How can a binder grip a surface where greasy side chains lie among charged ones, covering the first without leaving the second short of partners? That is the problem posed by this site on an HPr-rel-A system PqqD family peptide chaperone from Undibacterium. The binder is a nanobody, and both chains are numbered sequentially as shown. Every structure here is computed, as is every verdict on whether binding rises, falls or holds.

Target sequence: MSHIIKKNPPLSPLWSLASPAQLCIRVWEDDETAVVYDARSGDTHLIEPLGLAILSLLRDEPHNIASINLQLTSLYAPEDHVSIFDLIPTVLRDMHDVGLIVEIPA

Starting nanobody: QVKLEESGGGLVQAGGSLRLSCAASGSTLGILMTGWFRQAPGKEREFVADILSIGSSTYYADSVKGRFTIYRDNYKNTVYLQMNSLKPEDTAVYYCNALNIEEWRNYWGQGTQVTVSS

Predicted structure:
Amino acid sequence: MSHIIKKNPPLSPLWSLASPAQLCIRVWEDDETAVVYDARSGDTHLIEPLGLAILSLLRDEPHNIASINLQLTSLYAPEDHVSIFDLIPTVLRDMHDVGLIVEIPA
Amino acid sequence: QVKLEESGGGLVQAGGSLRLSCAASGSTLGILMTGWFRQAPGKEREFVADILSIGSSTYYADSVKGRFTIYRDNYKNTVYLQMNSLKPEDTAVYYCNALNIEEWRNYWGQGTQVTVSS
Repeated sequence: MSHIIKKNPPLSPLWSLASPAQLCIRVWEDDETAVVYDARSGDTHLIEPLGLAILSLLRDEPHNIASINLQLTSLYAPEDHVSIFDLIPTVLRDMHDVGLIVEIPA
Repeated sequence: QVKLEESGGGLVQAGGSLRLSCAASGSTLGILMTGWFRQAPGKEREFVADILSIGSSTYYADSVKGRFTIYRDNYKNTVYLQMNSLKPEDTAVYYCNALNIEEWRNYWGQGTQVTVSS
């Protein structure tokens, strides 16, 4: 009987703010507009509501996609869960592409 | 949809403490964060602190770090601002604010006066 060695699956990657001290999240009270100023580049990014929720979670600690989904559950009515959570990978990719978040090993 | 009522303001000597309360009534669905802003006479309203409605993430303006603590009581739907080591420059009207990301809308309380005498 051959010895079977089980491999541990790769851990899900964590998402983190790319540079927490240099990313300034602002919500304009009069215009209800969210922006991120990136002091590294001087760029300003308009952030949609779902992106703001994700960035706000990442202010304190990294999260993987499963924990992001779990934390955001209470913000939306159950009938909206499928459509909102289907958007999360795209929002993460878009924020990653412009340098606001990075993947780190779990 | 949500209504915010502040309380706990008053007159206090420098070095003293106050705790502000922001009680939420009505629907809180979609509220991402609740926090505090303040406005002194002749000045712009400025951010003080916020806390996420989910988890325990908090954020503070530099001018209050180490002196103020924001926290919540989920049973009472109330967010508190514990203000210690108060200075005359903390004198302002303090406003509770809640951001609803589903509606993309800010909700504001009526404000509570904090006066710090030297």

All substitutions are in the binder. Each design is built on and compared with the running best, initially this starting sequence.

Q: Is binding better after Leu32 to Tyr, Ile54 to Asn and Arg105 to Asn, or not?

A: Not. It is predicted to be far worse, with no reliable pose. Leu32 had rested on target Leu52 and Ala53, and Ile54 on target Leu57 and Leu75. Polar groups may suit these greasy patches poorly. Arg105 had no stable partner.

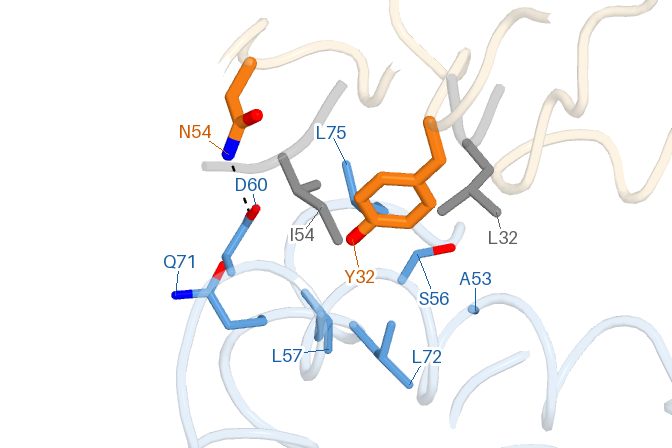
Leu32 to Tyr and Ile54 to Asn near target Ala53, Leu57 and Leu75, with old side chains gray, new ones orange and target residues blue. In every panel, a dashed line is a polar contact in that particular model; only those that persist from model to model count as bonds in the text.

Q: How would you classify binding after Gly30 to Asp, Leu52 to Glu and Ile54 to Leu?

A: Greatly decreased, by prediction, with no trustworthy pose. Gly30 had bonded backbone to backbone with target Leu75, and binder Leu52 lay against target Ser56. Burying new charges there could be costly.

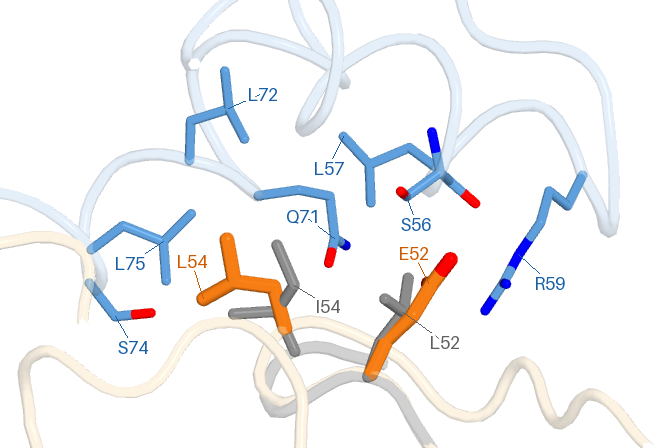
Ile54 to Leu and Leu52 to Glu, overlaid on the earlier pose near target Ser56, Leu57 and Leu75.

Q: May I ask whether Ile31 to Trp, Asp50 to Phe and Arg105 to Gly are bad news?

A: Yes, very bad for predicted binding, and placement becomes uncertain. Ile31 and Arg105 made little contact, but Asp50 formed a salt bridge with target Arg59, which phenylalanine cannot do.

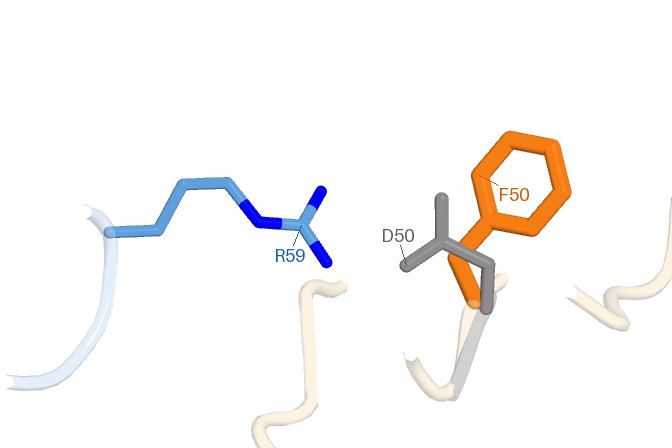
Asp50 to Phe, overlaid on the earlier pose beside target Arg59.

Q: Is binding better after Ser57 to Gly, Tyr59 to Gln and Glu102 to His?

A: Better, yes, as modelled, and this becomes the running best. Glu102 sat near the like charge of target Asp80, whereas histidine hydrogen-bonds to the backbone of target Leu75 and rests on Tyr76. Gln59 gains a hydrogen bond to target Arg59, while Gly57 only grazes the surface. Relieved repulsion probably helps, though the credit cannot be divided.

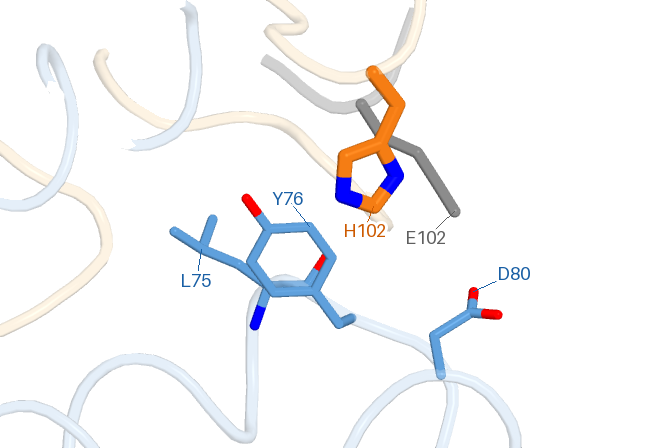
Glu102 to His near target Leu75, Tyr76 and Asp80.

Q: Do Ser53 to Glu, Gly57 to Ile and Asn106 to Arg increase, decrease or preserve binding?

A: They decrease predicted binding. Ile57 adds packing, but Glu53 finds no partner, Arg106 trades a hydrogen bond with target Glu32 for one with Val27's backbone, and binder Gly55 loses its bond to target Gln71. The gains apparently fall short.

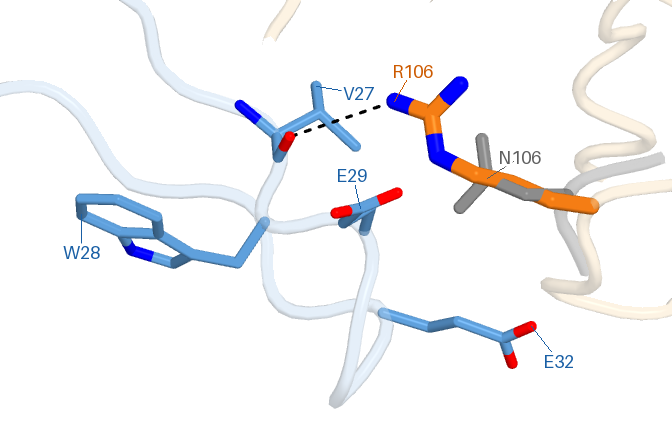
Asn106 to Arg near target Val27, Glu29 and Glu32.

Q: Are Gly30 to Asn, Leu32 to Ala and Asp50 to Ala bad news?

A: Yes, predicted binding is far worse, and no dependable pose emerges. Alanine shortens position 32's reach toward target Leu52 and Ala53 and removes position 50's charge. Either loss could matter.

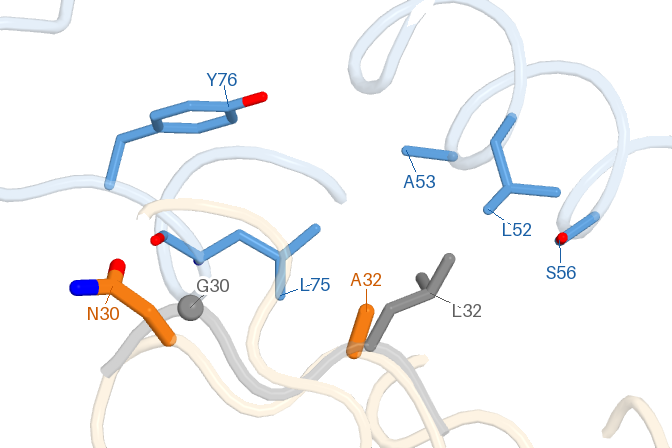
Leu32 to Ala and Gly30 to Asn, overlaid on the earlier pose near target Leu52, Ala53 and Leu75.

Q: Is binding better after Leu29 to Glu, Asp50 to Trp and Leu99 to Lys, or not?

A: Not. It is computed to be far worse. Leu29 nestled against target Leu75, Tyr76 and Ala77, which glutamate merely brushes. Trp50 forfeits the salt bridge, and hydrogen bonds from binder Gly55 and His102 vanish. Lys99 still meets target Val27, and some contacts appear elsewhere, seemingly without compensating.

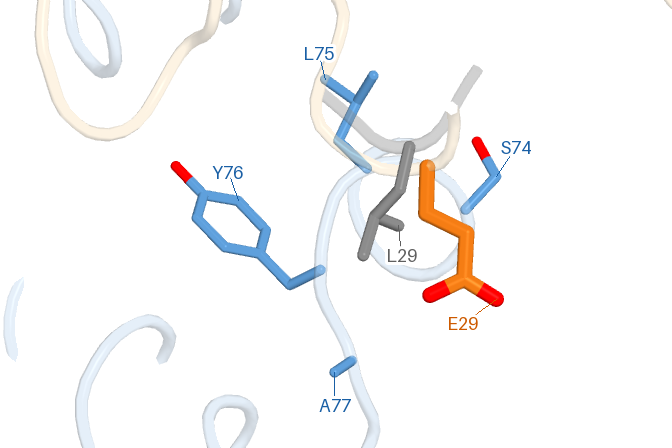
Leu29 to Glu beside target Leu75, Tyr76 and Ala77.

Q: How would you classify binding after Ser56 to Tyr, Ile101 to Leu and Arg105 to Asn?

A: Decreased, in the prediction. Binder Ser56 hydrogen-bonded to target Asp60, which tyrosine hardly reaches. That is the likeliest cost, since Leu101 keeps contact with target Pro49 and adds Leu52, while Asn105 stays against target Glu32.

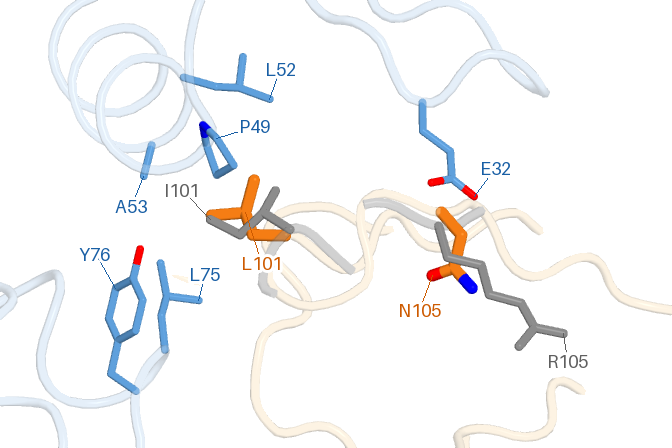
Ile101 to Leu and Arg105 to Asn near target Glu32, Pro49 and Leu52.

Q: Would Leu32 to Gly, Ile101 to Thr and Arg105 to Leu be bad news?

A: Yes, expected binding falls steeply, with no credible pose. The first two substitutions remove hydrocarbon that covered target Leu52, Ala53 and Pro49, and the third removes a positive charge beside target Glu32. Each could contribute.

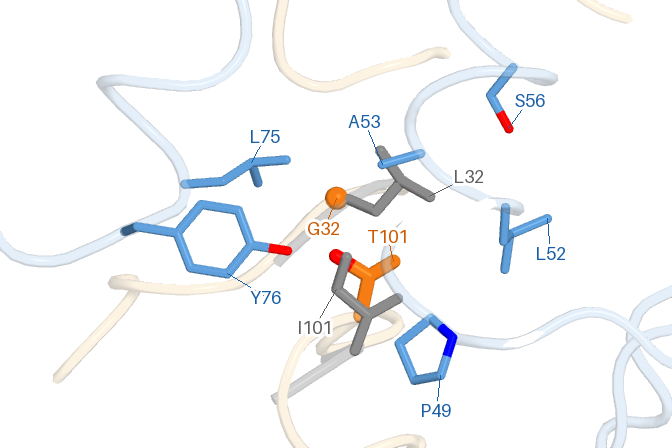
Ile101 to Thr and Leu32 to Gly, overlaid on the earlier pose near target Pro49, Leu52 and Ala53.

Q: Is binding better after Leu52 to Ser, Gln59 to Tyr and Trp104 to Phe?

A: No, it is modelled as far worse. Ser52 scarcely meets target Ser56, where leucine fitted closely, and Tyr59 loses the hydrogen bond to target Arg59. Phe104 retains tryptophan's packing but cannot bond to the backbone of target Glu32. These losses cannot be weighed separately here.

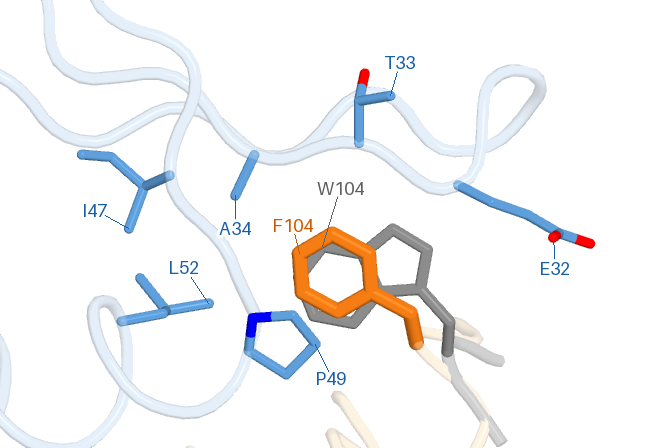
Trp104 to Phe among target Glu32, Ala34, Pro49 and Leu52.

Q: Is binding increased, decreased or unchanged by Ile54 to Tyr, Trp104 to Arg and Arg105 to Tyr?

A: Sharply decreased, by prediction. Tyr54 keeps target Gln71 but loses Leu57 and Leu75. Arg104 loses target Thr33, Ala34 and Leu52 along with the backbone bond, and Tyr105 leaves target Glu32. Two hydrophobic anchors appear weakened at once.

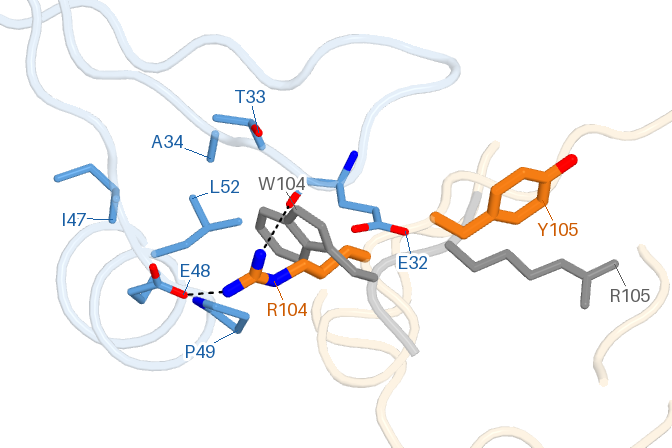
Trp104 to Arg and Arg105 to Tyr near target Glu32, Ala34 and Pro49.

Q: May I ask whether Ile31 to Leu, Ile101 to Tyr and Arg105 to Lys are bad news?

A: Yes, predicted binding is much poorer, and the pose is unresolved. Two substitutions are conservative, so suspicion falls on tyrosine's bulk where Ile101 met target Pro49, though the contacts cannot confirm it.

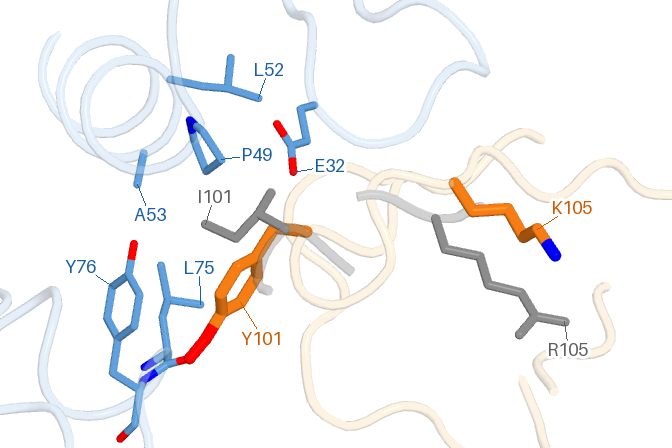
Ile101 to Tyr and Arg105 to Lys, overlaid on the earlier pose near target Glu32 and Pro49.

Q: Is binding better after Gly30 to His, Gly55 to Tyr and Ile101 to Val, or not?

A: Not. It is predicted to be far worse, without a convincing pose. Both glycines had made backbone hydrogen bonds, to target Leu75 and Gln71 respectively. Rings may crowd those close approaches, while valine offers target Pro49 less surface.

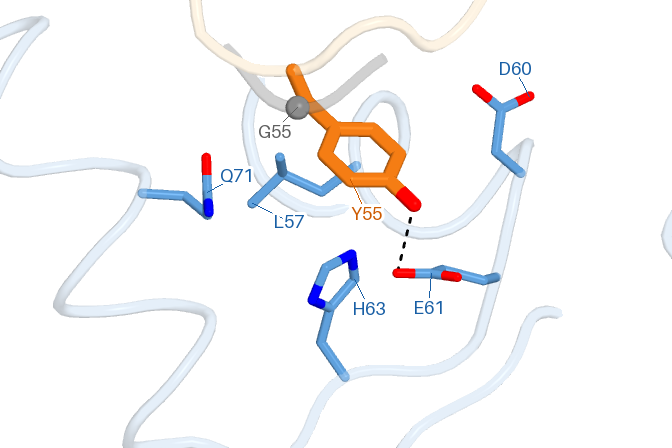
Gly55 to Tyr, overlaid on the earlier pose near target Leu57, Asp60 and Gln71.

Q: How would you classify binding after Asp50 to Glu, Leu99 to Phe and Asn106 to Ser?

A: Increased, as computed, making this the running best. Glu50 preserves the salt bridge, Phe99 stays on target Val27, and Ser106 hydrogen-bonds to target Glu29 instead of Glu32. Binder Ile101 spreads onto target Leu52 and Ala53, and Trp104 shifts its bond to the backbone of target Trp28. The CDR3 loop seems better seated overall.

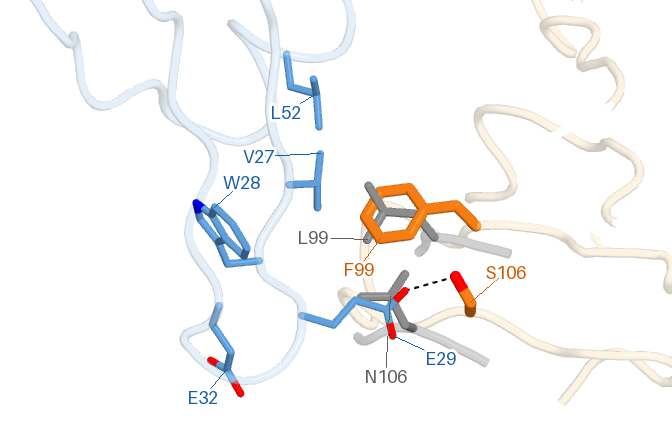
Leu99 to Phe and Asn106 to Ser near target Val27 and Glu29.

Q: Are Gly55 to Asp, Phe99 to Leu and Ser106 to Leu bad news?

A: Yes, modelled binding worsens. Asp55 loses the bond to target Gln71 and approaches target Asp60, probably repelling it. Leu106 gives up the hydrogen bonds to target Glu29. Leu99 still touches target Val27, but Ile101's added packing disappears, as does binder Ser56's bond to Asp60.

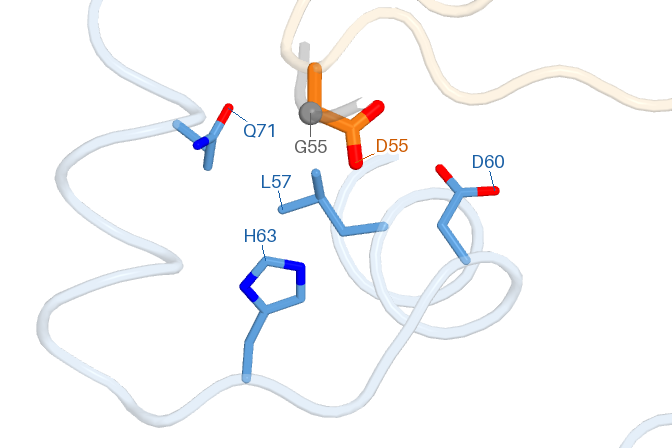
Gly55 to Asp near target Leu57, Asp60 and Gln71.

Q: Is binding better after Ser53 to Met, Gln59 to Trp and Trp104 to Phe?

A: Better, yes, by prediction, and this is the new running best. Trp59 covers target Asp60 as well as Arg59, and binder Gly57 gains a backbone bond to Asp60. Met53 has no stable contact. Phe104 keeps most of the packing without a hydrogen bond, suggesting that its earlier poor showing owed more to the accompanying substitutions or the different background.

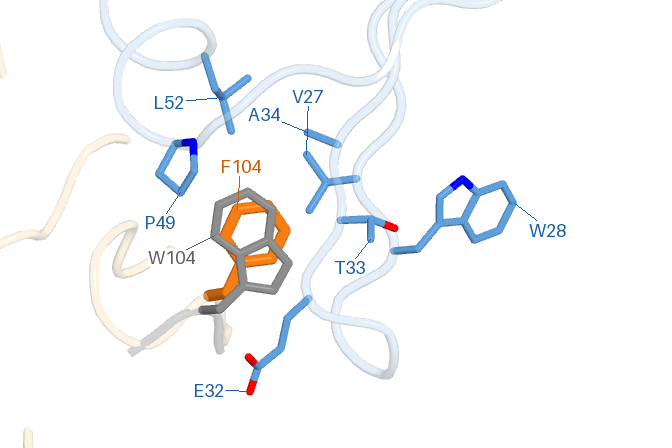
Trp104 to Phe among target Val27, Ala34, Pro49 and Leu52.

Q: Do Gly30 to Asn, Ile101 to Leu and Ser106 to Asn increase, decrease or preserve binding?

A: They decrease expected binding. Asn30 bonds to the backbone of target Leu75, which Gly30 now only skims, but binder His102 loses its own bond to that residue. Leu101 trades target Ala53 for Leu75, and Asn106 keeps the bonds to target Glu29. These exchanges do not clearly explain the decline.

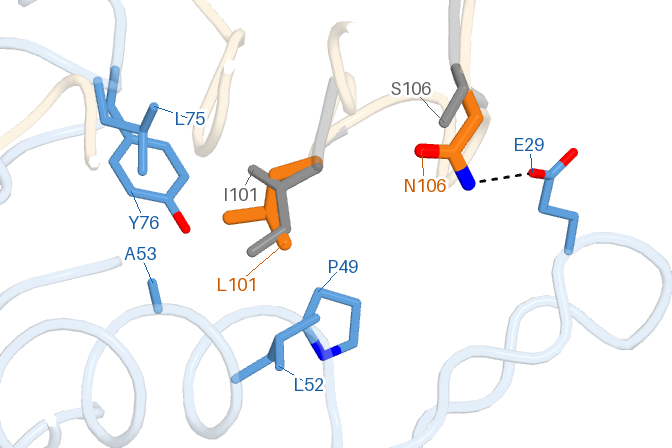
Ile101 to Leu and Ser106 to Asn near target Glu29, Ala53 and Leu75.

Q: Would Gly30 to Arg, Leu52 to Ser and Arg105 to Ala be bad news?

A: Yes, predicted binding is far worse, with no reliable placement. Gly30 and Arg105 made only glancing contact, but binder Leu52 lay against target Ser56 and Leu57. Losing that packing may be costly, as may crowding at position 30.

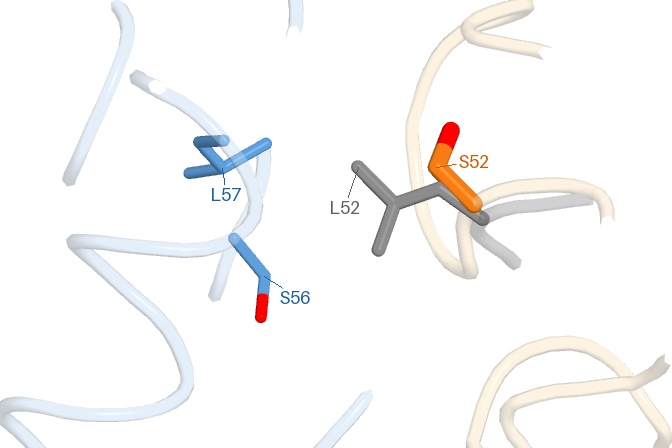
Leu52 to Ser, overlaid on the earlier pose beside target Ser56 and Leu57.

The best design overall is the one that introduced Met53, Trp59 and Phe104, also carrying Glu50, Gly57, Phe99, His102 and Ser106. It is predicted to bind far better than the start, with a confidently modelled interface.

Final nanobody: QVKLEESGGGLVQAGGSLRLSCAASGSTLGILMTGWFRQAPGKEREFVAEILMIGSGTWYADSVKGRFTIYRDNYKNTVYLQMNSLKPEDTAVYYCNAFNIHEFRSYWGQGTQVTVSS

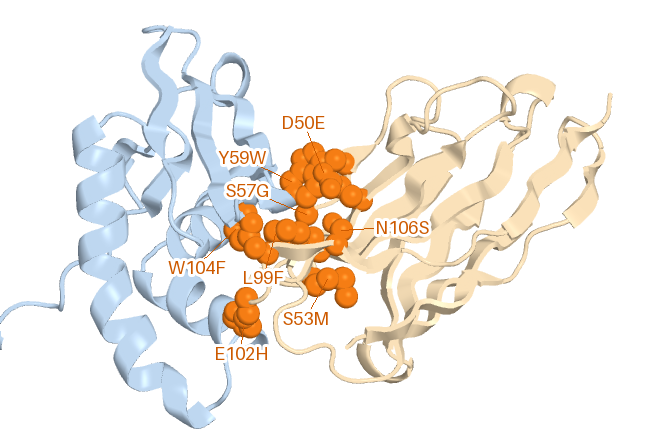
The final complex, with the target pale blue, the binder pale orange and side chains that differ from the start as orange spheres.

What does this target want? The predictions favor hydrophobic packing, with binder Leu29 on target Leu75 to Ala77, Leu32 and Leu52 around target Ser56, and Ile54 on target Leu57 and Leu75. In CDR3 they favor Phe99 on target Val27, Ile101 on target Pro49 and an aromatic ring at 104 against target Ala34, Pro49 and Leu52.

Around that packing, they favor an acid at binder position 50 for target Arg59, with Trp59 alongside. Small residues at binder positions 55 to 57 supply hydrogen bonds to target Gln71 and Asp60, His102 bonds to the backbone of target Leu75, and Ser106 to target Glu29.

They disfavor shrinking or charging the hydrophobic anchors, removing the salt bridge, replacing binder Gly30 or Gly55, and placing acids near target Asp60 or Asp80. Because substitutions always came in groups, each preference remains an inference.